Designing a nanobody against a Bacillota metallopeptidase

Let's begin with a histidine. It sits on a helix of our target, a metallopeptidase family protein from Bacillota, with acidic and hydrophobic neighbours and a strand alongside. Everything we discuss, structures and outcomes alike, is an in silico prediction of binding rather than a measurement.

Here is the target, possibly one domain of the protein: MGNLNEKYTIDDVHDMLEEIADTIPDVLFEDLQGGIVLIESAKMHPKSINNNLYINGEYVRNNMYNLIRIYYGSIIKTKGHLPRQQFKDKLEEVLIHEFRHHIEFKCNDFSLIKEDKEYIKKYLERYGK

And here is the starting nanobody: DVQLVESGGGLVQPGGSLRLSCAYSGSGIKFFKHDWYRQAPGKERELVAGIRIHDNGGADSTNYADSVKGRFTISRDSAKNTVYLQMNSLKPEDTAVYYCNAETKRGLISIVYWGQGTQVTVSS

Backbone model:
């Protein structure tokens, strides 16, 4: 069912993520065969029964493909009250965090060339460590 | 908005058959990917079968988990906005809650919607 009372609809979040993704260098999308997937539901941390800990994003690897999942339900629960720019900043933080995992995997796989490593390093420095 | 509703689950003897249906809705939304997943008690959700729809009107692409190849068939009826999972030669190991999902894409980001699930129980 749609969520009529949410400050940001799934379409709003999708549009914000598209704006963010347009700023991400193409090299970071290499070997991300499953792309970025926005999922309507929330995801609870396995150990969060009494603490309501939500998973906002995750990087998924398997033998066939790599992908990033972003959980709309989780983000709305934890950050949906924020003003638009602050909310969008949090979305970006979540997405970049998952890209960092993807890059760490690629670096250990030795698939990145020197020029790509330098470019990625500079890009990630914009978001701290 | 978007709704996915599974039906057709139930109790069946080993060797039997069931057909699951996933009815989907969403004005003006085109889905390019439909998957069936299943989740047995105490286990994680696993992909069972998928169907991919191509814009050029060519034949749909299908894929199956090794454990169900030759026994299960995924298909769709676009006129009825429904995806099917025909399950033949059922085994106790196929007992699970079966979920459909559908994926749509507008730009770089896909959106995935899930159904609520339907129980399939295979026991003698």
């Amino acid at each position: 069912m749609g969520n009529l009372n949410e400050k940001y609809t799934i379409d709003d979040v999708h549009d914000m993520l598209e704006e963010i993704a347009d700023t991400i260098p193409d090299v970071l999308f290499e070997d991300l065969q499953g792309g970025i997937v926005l999922i309507e539901s929330a995801k609870m941390h396995p150990k969060s029964i009494n603490n309501n800990l939500y998973i906002n994003g995750e990087y998924v690897r398997n033998n066939m493909y790599n992908l990033i999942r972003i959980y709309y339900g989780s983000i709305i629960k934890t950050k949906g009250h924020l003003p638009r720019q602050q909310f969008k900043d949090k979305l970006e933080e979540v997405l970049i965090h998952e890209f960092r995992h993807h890059i760490e995997f690629k670096c250990n796989d030795f698939s990145l060339i020197k020029e790509d490593k330098e470019y990625i390093k500079k890009y990630l420095e914009r978001y701290g460590k | 908005d978007v709704q996915l509703v599974e039906s057709g689950g139930g109790l069946v003897q080993p060797g039997g058959s069931l057909r699951l249906s996933c009815a989907y809705s969403g004005s003006g939304i085109k889905f390019f990917k439909h998957d069936w997943y299943r989740q047995a008690p105490g286990k994680e959700r696993e992909l069972v079968a998928g169907i991919r729809i191509h814009d050029n009107g060519g034949a749909d692409s299908t894929n199956y988990a090794d454990s169900v190849k030759g026994r299960f068939t995924i298909s769709r009826d676009s006129a009825k906005n429904t995806v099917y999972l025909q399950m033949n030669s059922l085994k106790p190991e196929d007992t699970a809650v079966y979920y459909c999902n559908a994926e749509t894409k507008r730009g770089l980001i896909s959106i995935v919607y899930w159904g609520q699930g339907t129980q399939v129980t295979v026991s003698s």

Numbering is sequential along each chain, with no antibody scheme. Our histidine is the target's H14, and the binder reaches it through CDR3. Binder R106, I109 and I111 all pack against it, while the backbone of binder S110 and V112 pairs with the target strand around I36 and L38. Substitutions are always in the binder, and each step is made on, and compared with, the current lead.

Step 1. G107R/L108K, both in CDR3, is predicted to boost binding. The glycine only grazed target E18, whereas arginine forms salt bridges with E18 and D22. Lysine keeps the leucine's contacts with target E18 and A21 and adds a salt bridge to D22. Positive charge plausibly suits this acidic stretch of helix, although binder I111 slips off target I10. The pair becomes the current lead.

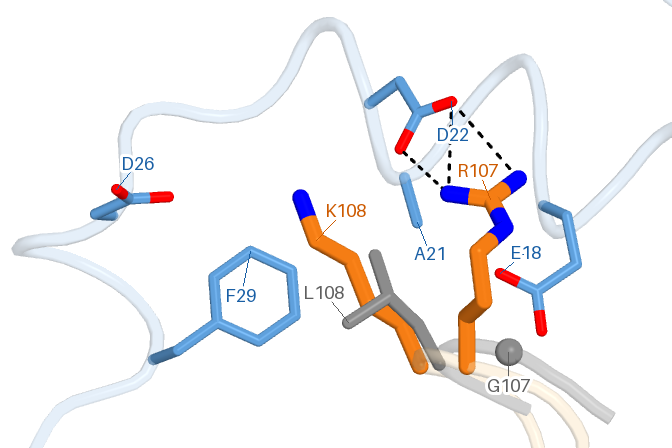
G107R/L108K is shown near target E18, A21 and D22, with old side chains gray, new ones orange and target residues blue. Each close-up shows one of several predicted models, with close polar atoms joined by dashes; the text goes by what most predictions agree on, which may be fewer bonds.

Step 2. For I109T, the predicted effect is strongly negative. The isoleucine nestles among target H14, L17, E18 and I36, between helix and strand; with threonine, no reliable binding pose emerges. Threonine is also branched, but smaller and polar, so this niche probably dislikes a buried hydroxyl. We keep isoleucine.

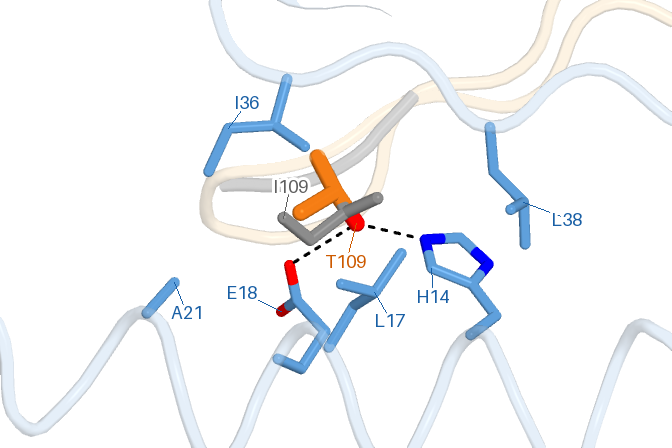
I109T is shown with target H14, L17, E18 and I36.

Step 3. I109V/S110L is expected to reduce affinity sharply. Valine shortens the side chain in that niche, and leucine replaces a serine that pairs with the strand and leans on target V37. The complex cannot be modelled with confidence, and this step alone cannot tell us which substitution is responsible. Both are dropped.

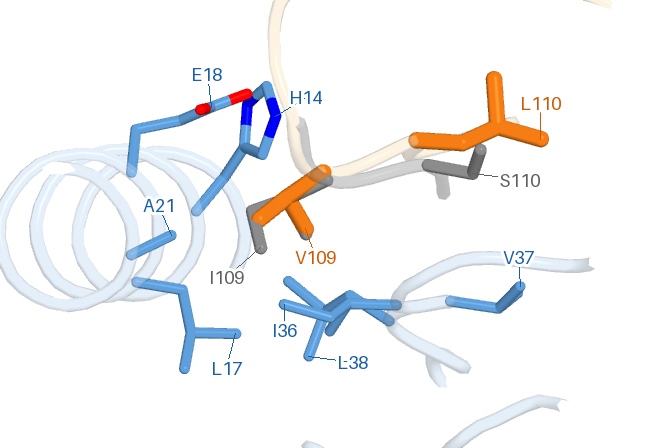
I109V/S110L is shown with target H14, L17, I36 and V37.

Step 4. R106S/I109L is predicted to diminish binding greatly, and we discard it. Serine gives up the arginine's reach to target H14 and its salt bridge with D15. Leucine is as hydrophobic as isoleucine but branches farther from the backbone, so it may fit the niche differently. With no dependable pose, either explanation remains possible.

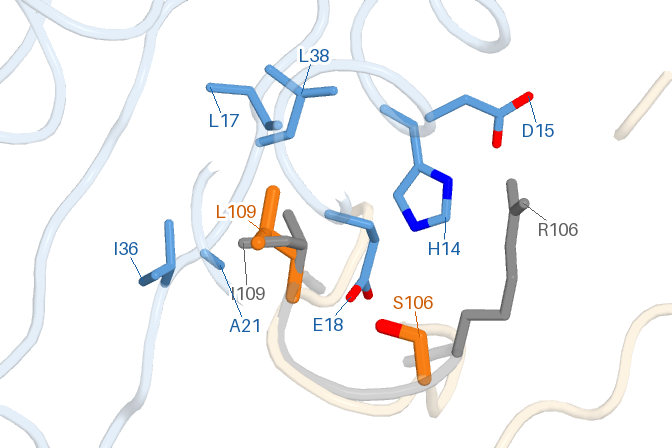
R106S/I109L is shown with target H14, D15, L17 and I36.

Step 5. With R106Q/K108I, the predicted effect is negative. The old side chains form salt bridges with target D15 and D22, respectively, which neither replacement can do. The placement of the binder becomes uncertain, so lost charge pairing is only a likely reading. The current lead stands.

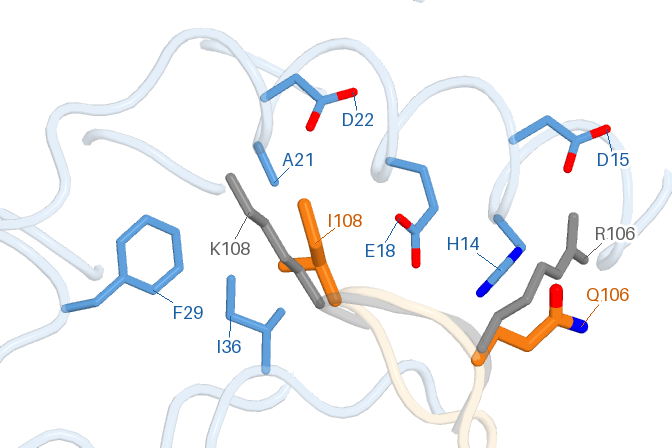
R106Q/K108I is shown with target H14, D15, A21 and D22.

Step 6. R107K/I109W is expected to reduce affinity by a wide margin, and is set aside. Lysine preserves the charge facing target E18 and D22, while tryptophan brings a large double ring to the space between helix and strand. Crowding there is the natural suspect, though we have no trustworthy pose to check.

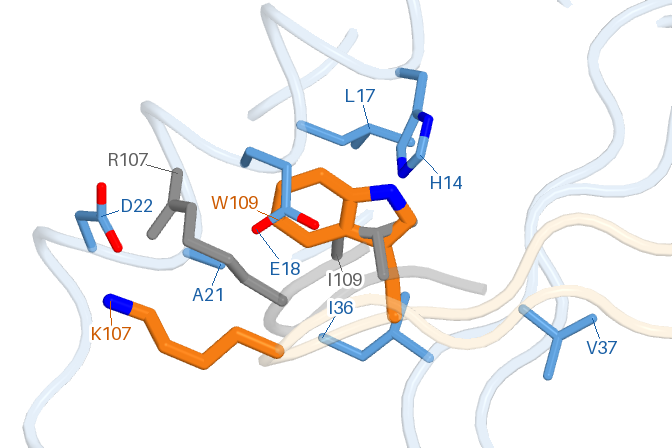
R107K/I109W, laid onto the earlier design's pose, is shown with target H14, L17, E18, D22 and I36.

Step 7. E103V/S110H, again in CDR3, is predicted to diminish binding. The glutamate's light touch on target G34 and V37 disappears. Histidine maintains the backbone hydrogen bonds to target I36 and L38 but loses the serine's packing on V37, and binder R106 lets go of D15. These small losses may add up, and we keep neither substitution.

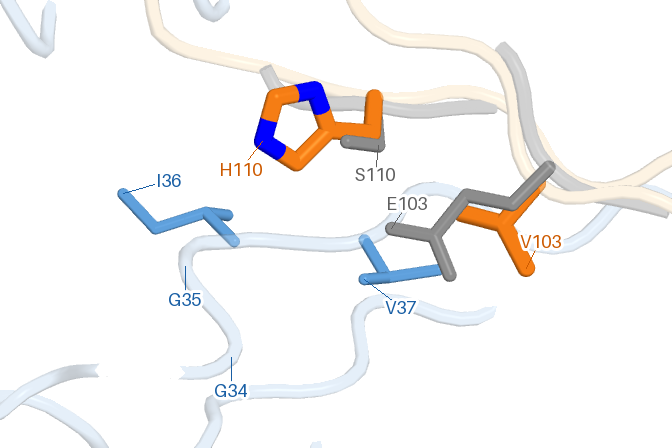
E103V/S110H is shown with target G34, I36 and V37.

Step 8. I109V/V112N is expected to enhance affinity. Valine retains all the isoleucine's contacts. Asparagine trades packing on target V37 for I39, and its backbone bonds to E40 as well as L38, extending the strand pairing. Binder I111 regains target I10 and binder E103 settles on V37, while R106 loses its bridge to D15. This is our new current lead. Since valine is acceptable here, S110L looks the likelier problem in step 3.

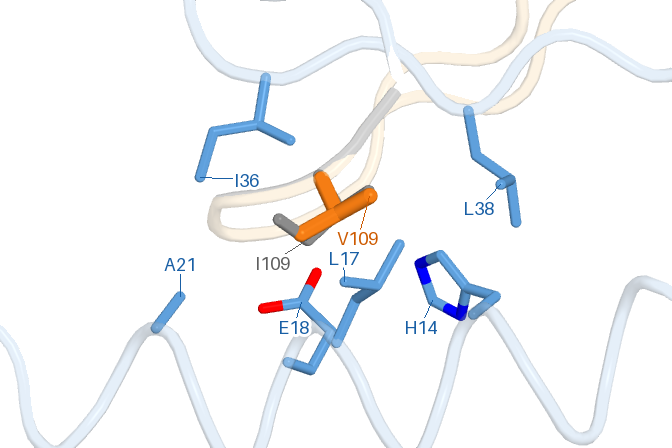
I109V is shown with target H14, L17, E18 and I36.

Step 9. The predicted effect of I111D/Y113R is negative. Aspartate hydrogen-bonds to target H14 and touches L38, but gives up the isoleucine's packing on I10. Arginine, replacing a tyrosine that hardly engaged the target, reaches I10 and forms a salt bridge with D11. Placing a carboxylate among hydrophobic side chains may cost more than these polar contacts repay. The current lead stays.

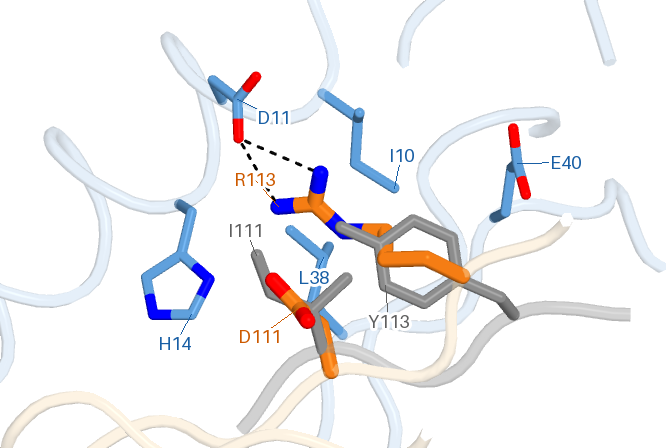
I111D/Y113R is shown with target I10, D11, H14 and L38.

Step 10. S110Q/Y113D is predicted to diminish binding severely, and no convincing pose is found. Glutamine lengthens a side chain in the strand pairing, and aspartate puts negative charge where the tyrosine skimmed target I10, D11 and E40. Repulsion from those acids is plausible, but we cannot separate the two effects. Neither is retained.

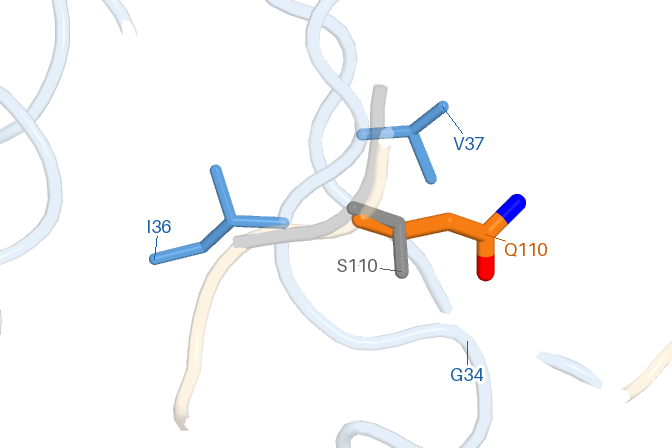
S110Q is shown with target G34, I36 and V37.

Step 11. For V109F/S110D, the predicted effect is heavily negative, so the current lead holds. Phenylalanine asks the valine's niche to accept an aromatic ring, and aspartate adds charge beside the target strand. The binder has no well-defined pose. The resemblance to the tryptophan in step 6 suggests that bulk at 109 is the trouble.

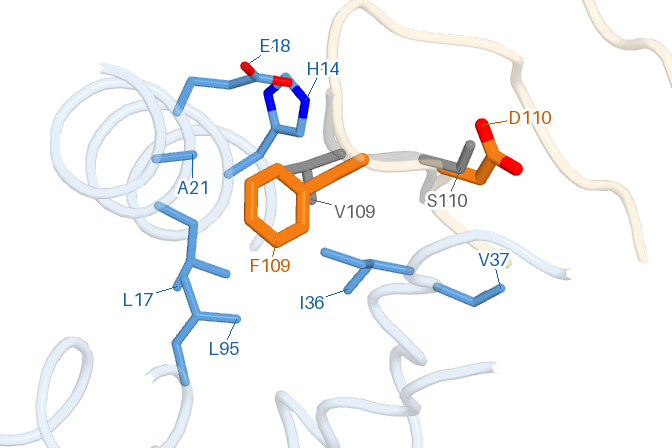
V109F/S110D is shown with target H14, L17, I36 and V37.

Step 12. H54P/R107G is expected to leave affinity about the same. Position 54, in CDR2, has no lasting target contact as either residue. Glycine surrenders the salt bridges to target E18 and D22, while binder R106 gains a backbone hydrogen bond to H14. Those bridges may be dispensable, or the proline may offset their loss. We stay with the current lead.

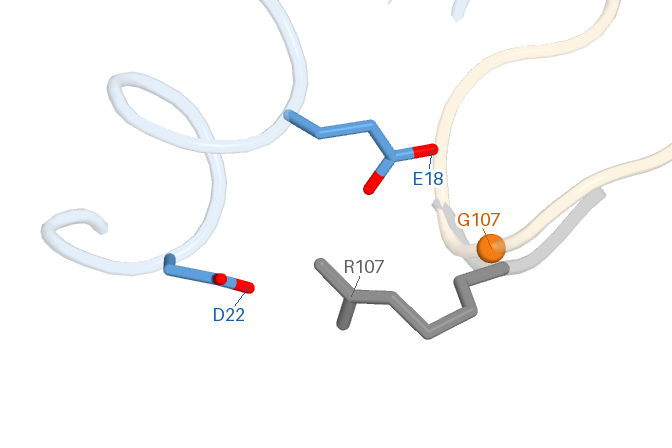
R107G is shown with target E18 and D22.

Step 13. R107L/Y113W is expected to reduce affinity. Leucine keeps the backbone bond to target E18 but loses the salt bridges, and tryptophan finds no stable contact. Despite some gains elsewhere, binder N112 parts from target I39 and E40, and R106 stops packing on H14. Given step 12, this loosening may matter more than the missing charge. We drop the pair.

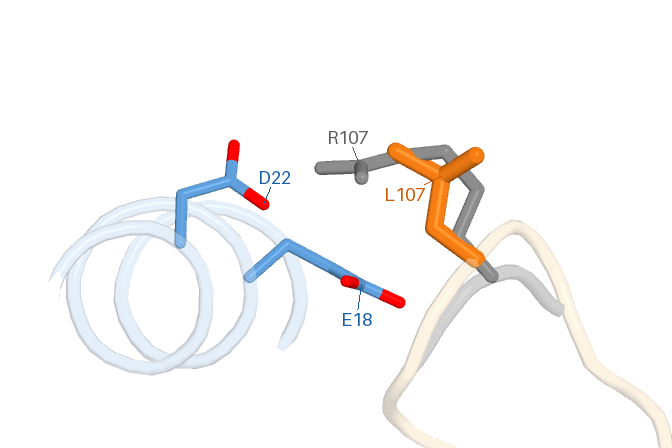
R107L is shown with target E18 and D22.

Step 14. K108F/I111K is predicted to diminish binding drastically. Phenylalanine cannot replace the lysine's salt bridge to target D22, and the new lysine puts a charge where isoleucine rests on I10 and H14. There is no credible pose to inspect, but as in step 9, a charged residue at 111 accompanies a setback. Both are discarded.

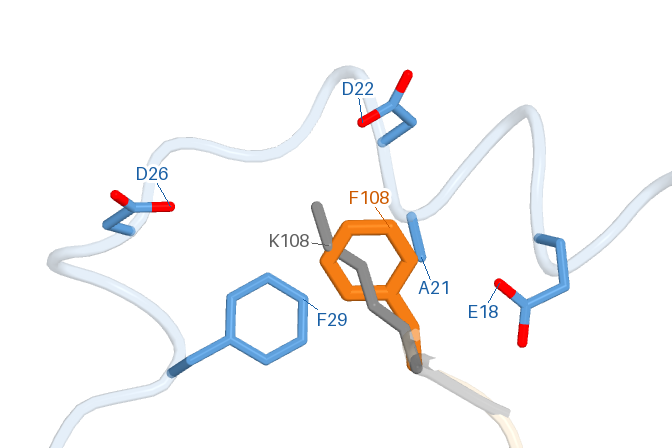
K108F is shown with target E18, A21 and D22.

Step 15. With H54P/S110D, the predicted effect is positive, and we carry both forward. Proline remains clear of the target, and aspartate makes the same backbone bonds to target I36 and L38 as serine did. The contacts do not explain the gain. We do learn that aspartate is tolerated at 110, which points further toward the phenylalanine in step 11.

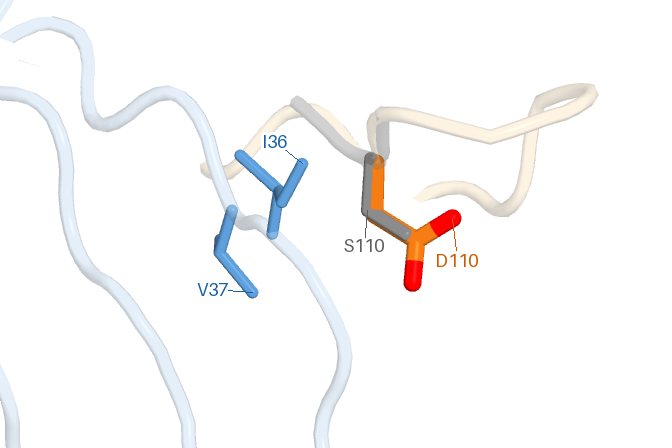
S110D is shown with target I36 and V37.

Step 16. R106Y/Y113K is predicted to diminish binding. The new tyrosine packs on target H14, as arginine did, and lysine keeps the contact with I10 while adding E40. Binder R107 loses its backbone bond to E18. So little changes that the cause is unclear, and the current lead remains.

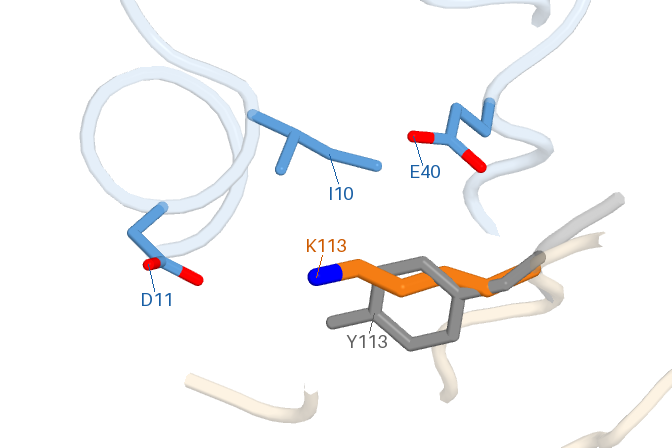
Y113K is shown with target I10, D11 and E40.

Step 17. E103W/R107N is expected to reduce affinity substantially, and we leave it behind. Tryptophan adds bulk where glutamate just brushes target V37, and asparagine removes the charge facing E18 and D22. No pose is secure. Because losing that charge was tolerated in step 12, the tryptophan is the stronger suspect, though it is never tested alone.

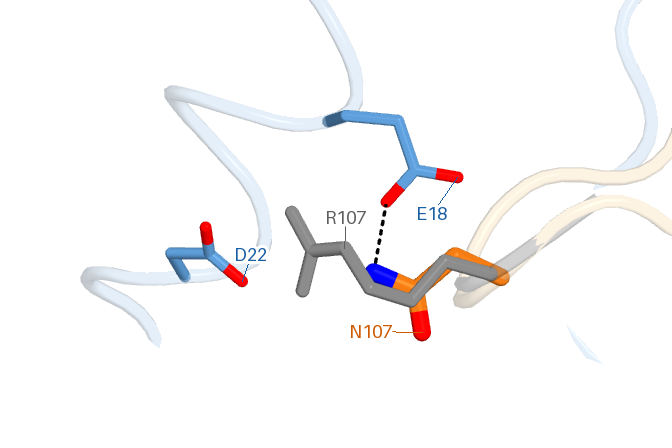
R107N is shown with target E18 and D22.

Step 18. H34F, in CDR1, is expected to enhance affinity, and becomes the current lead. Neither side chain makes sustained contact with the target, and the only interface change is that binder R107 loses its backbone bond to E18. Phenylalanine might support CDR3 from within the nanobody, but the contacts offer no explanation.

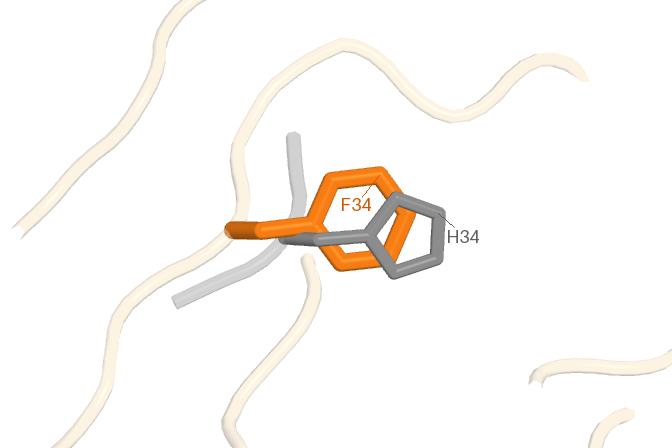
H34F is shown with no target residue close enough to be drawn.

That gives us the best design overall, H34F/H54P/G107R/L108K/I109V/S110D/V112N, with a confidently modelled interface and far better predicted binding than the start: DVQLVESGGGLVQPGGSLRLSCAYSGSGIKFFKFDWYRQAPGKERELVAGIRIPDNGGADSTNYADSVKGRFTISRDSAKNTVYLQMNSLKPEDTAVYYCNAETKRRKVDINYWGQGTQVTVSS

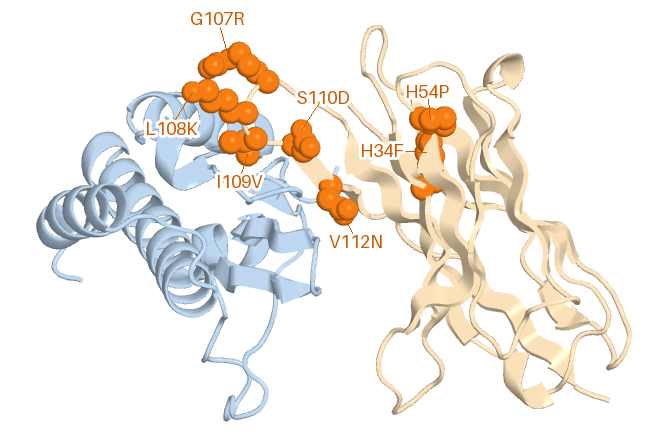
The whole final complex is shown, target pale blue and binder pale orange, with side chains that differ from the start as orange spheres.

So what does this target want? The predictions favor a CDR3 that lies along both helix and strand. At its centre, binder position 109 needs a compact, branched hydrophobe, valine or isoleucine, against target H14, L17, E18 and I36. Isoleucine at 111 covers target I10 and H14. Aspartate or serine at 110 and asparagine at 112 suit the backbone pairing with target I36, L38 and E40, and framework W114 continues the contact to E40 and S41.

On the helix, the predictions favor R106 against target H14 and positive charge facing E18 and D22, from K108 and, less certainly, R107. They also favor keeping E103 and Y113 at the edges, and F34 away from the interface. The clearest thing to avoid is a polar side chain like threonine at 109. From paired substitutions, and so more tentatively, the predictions also argue against aromatic rings at 109, charge at 111 and larger side chains at 110.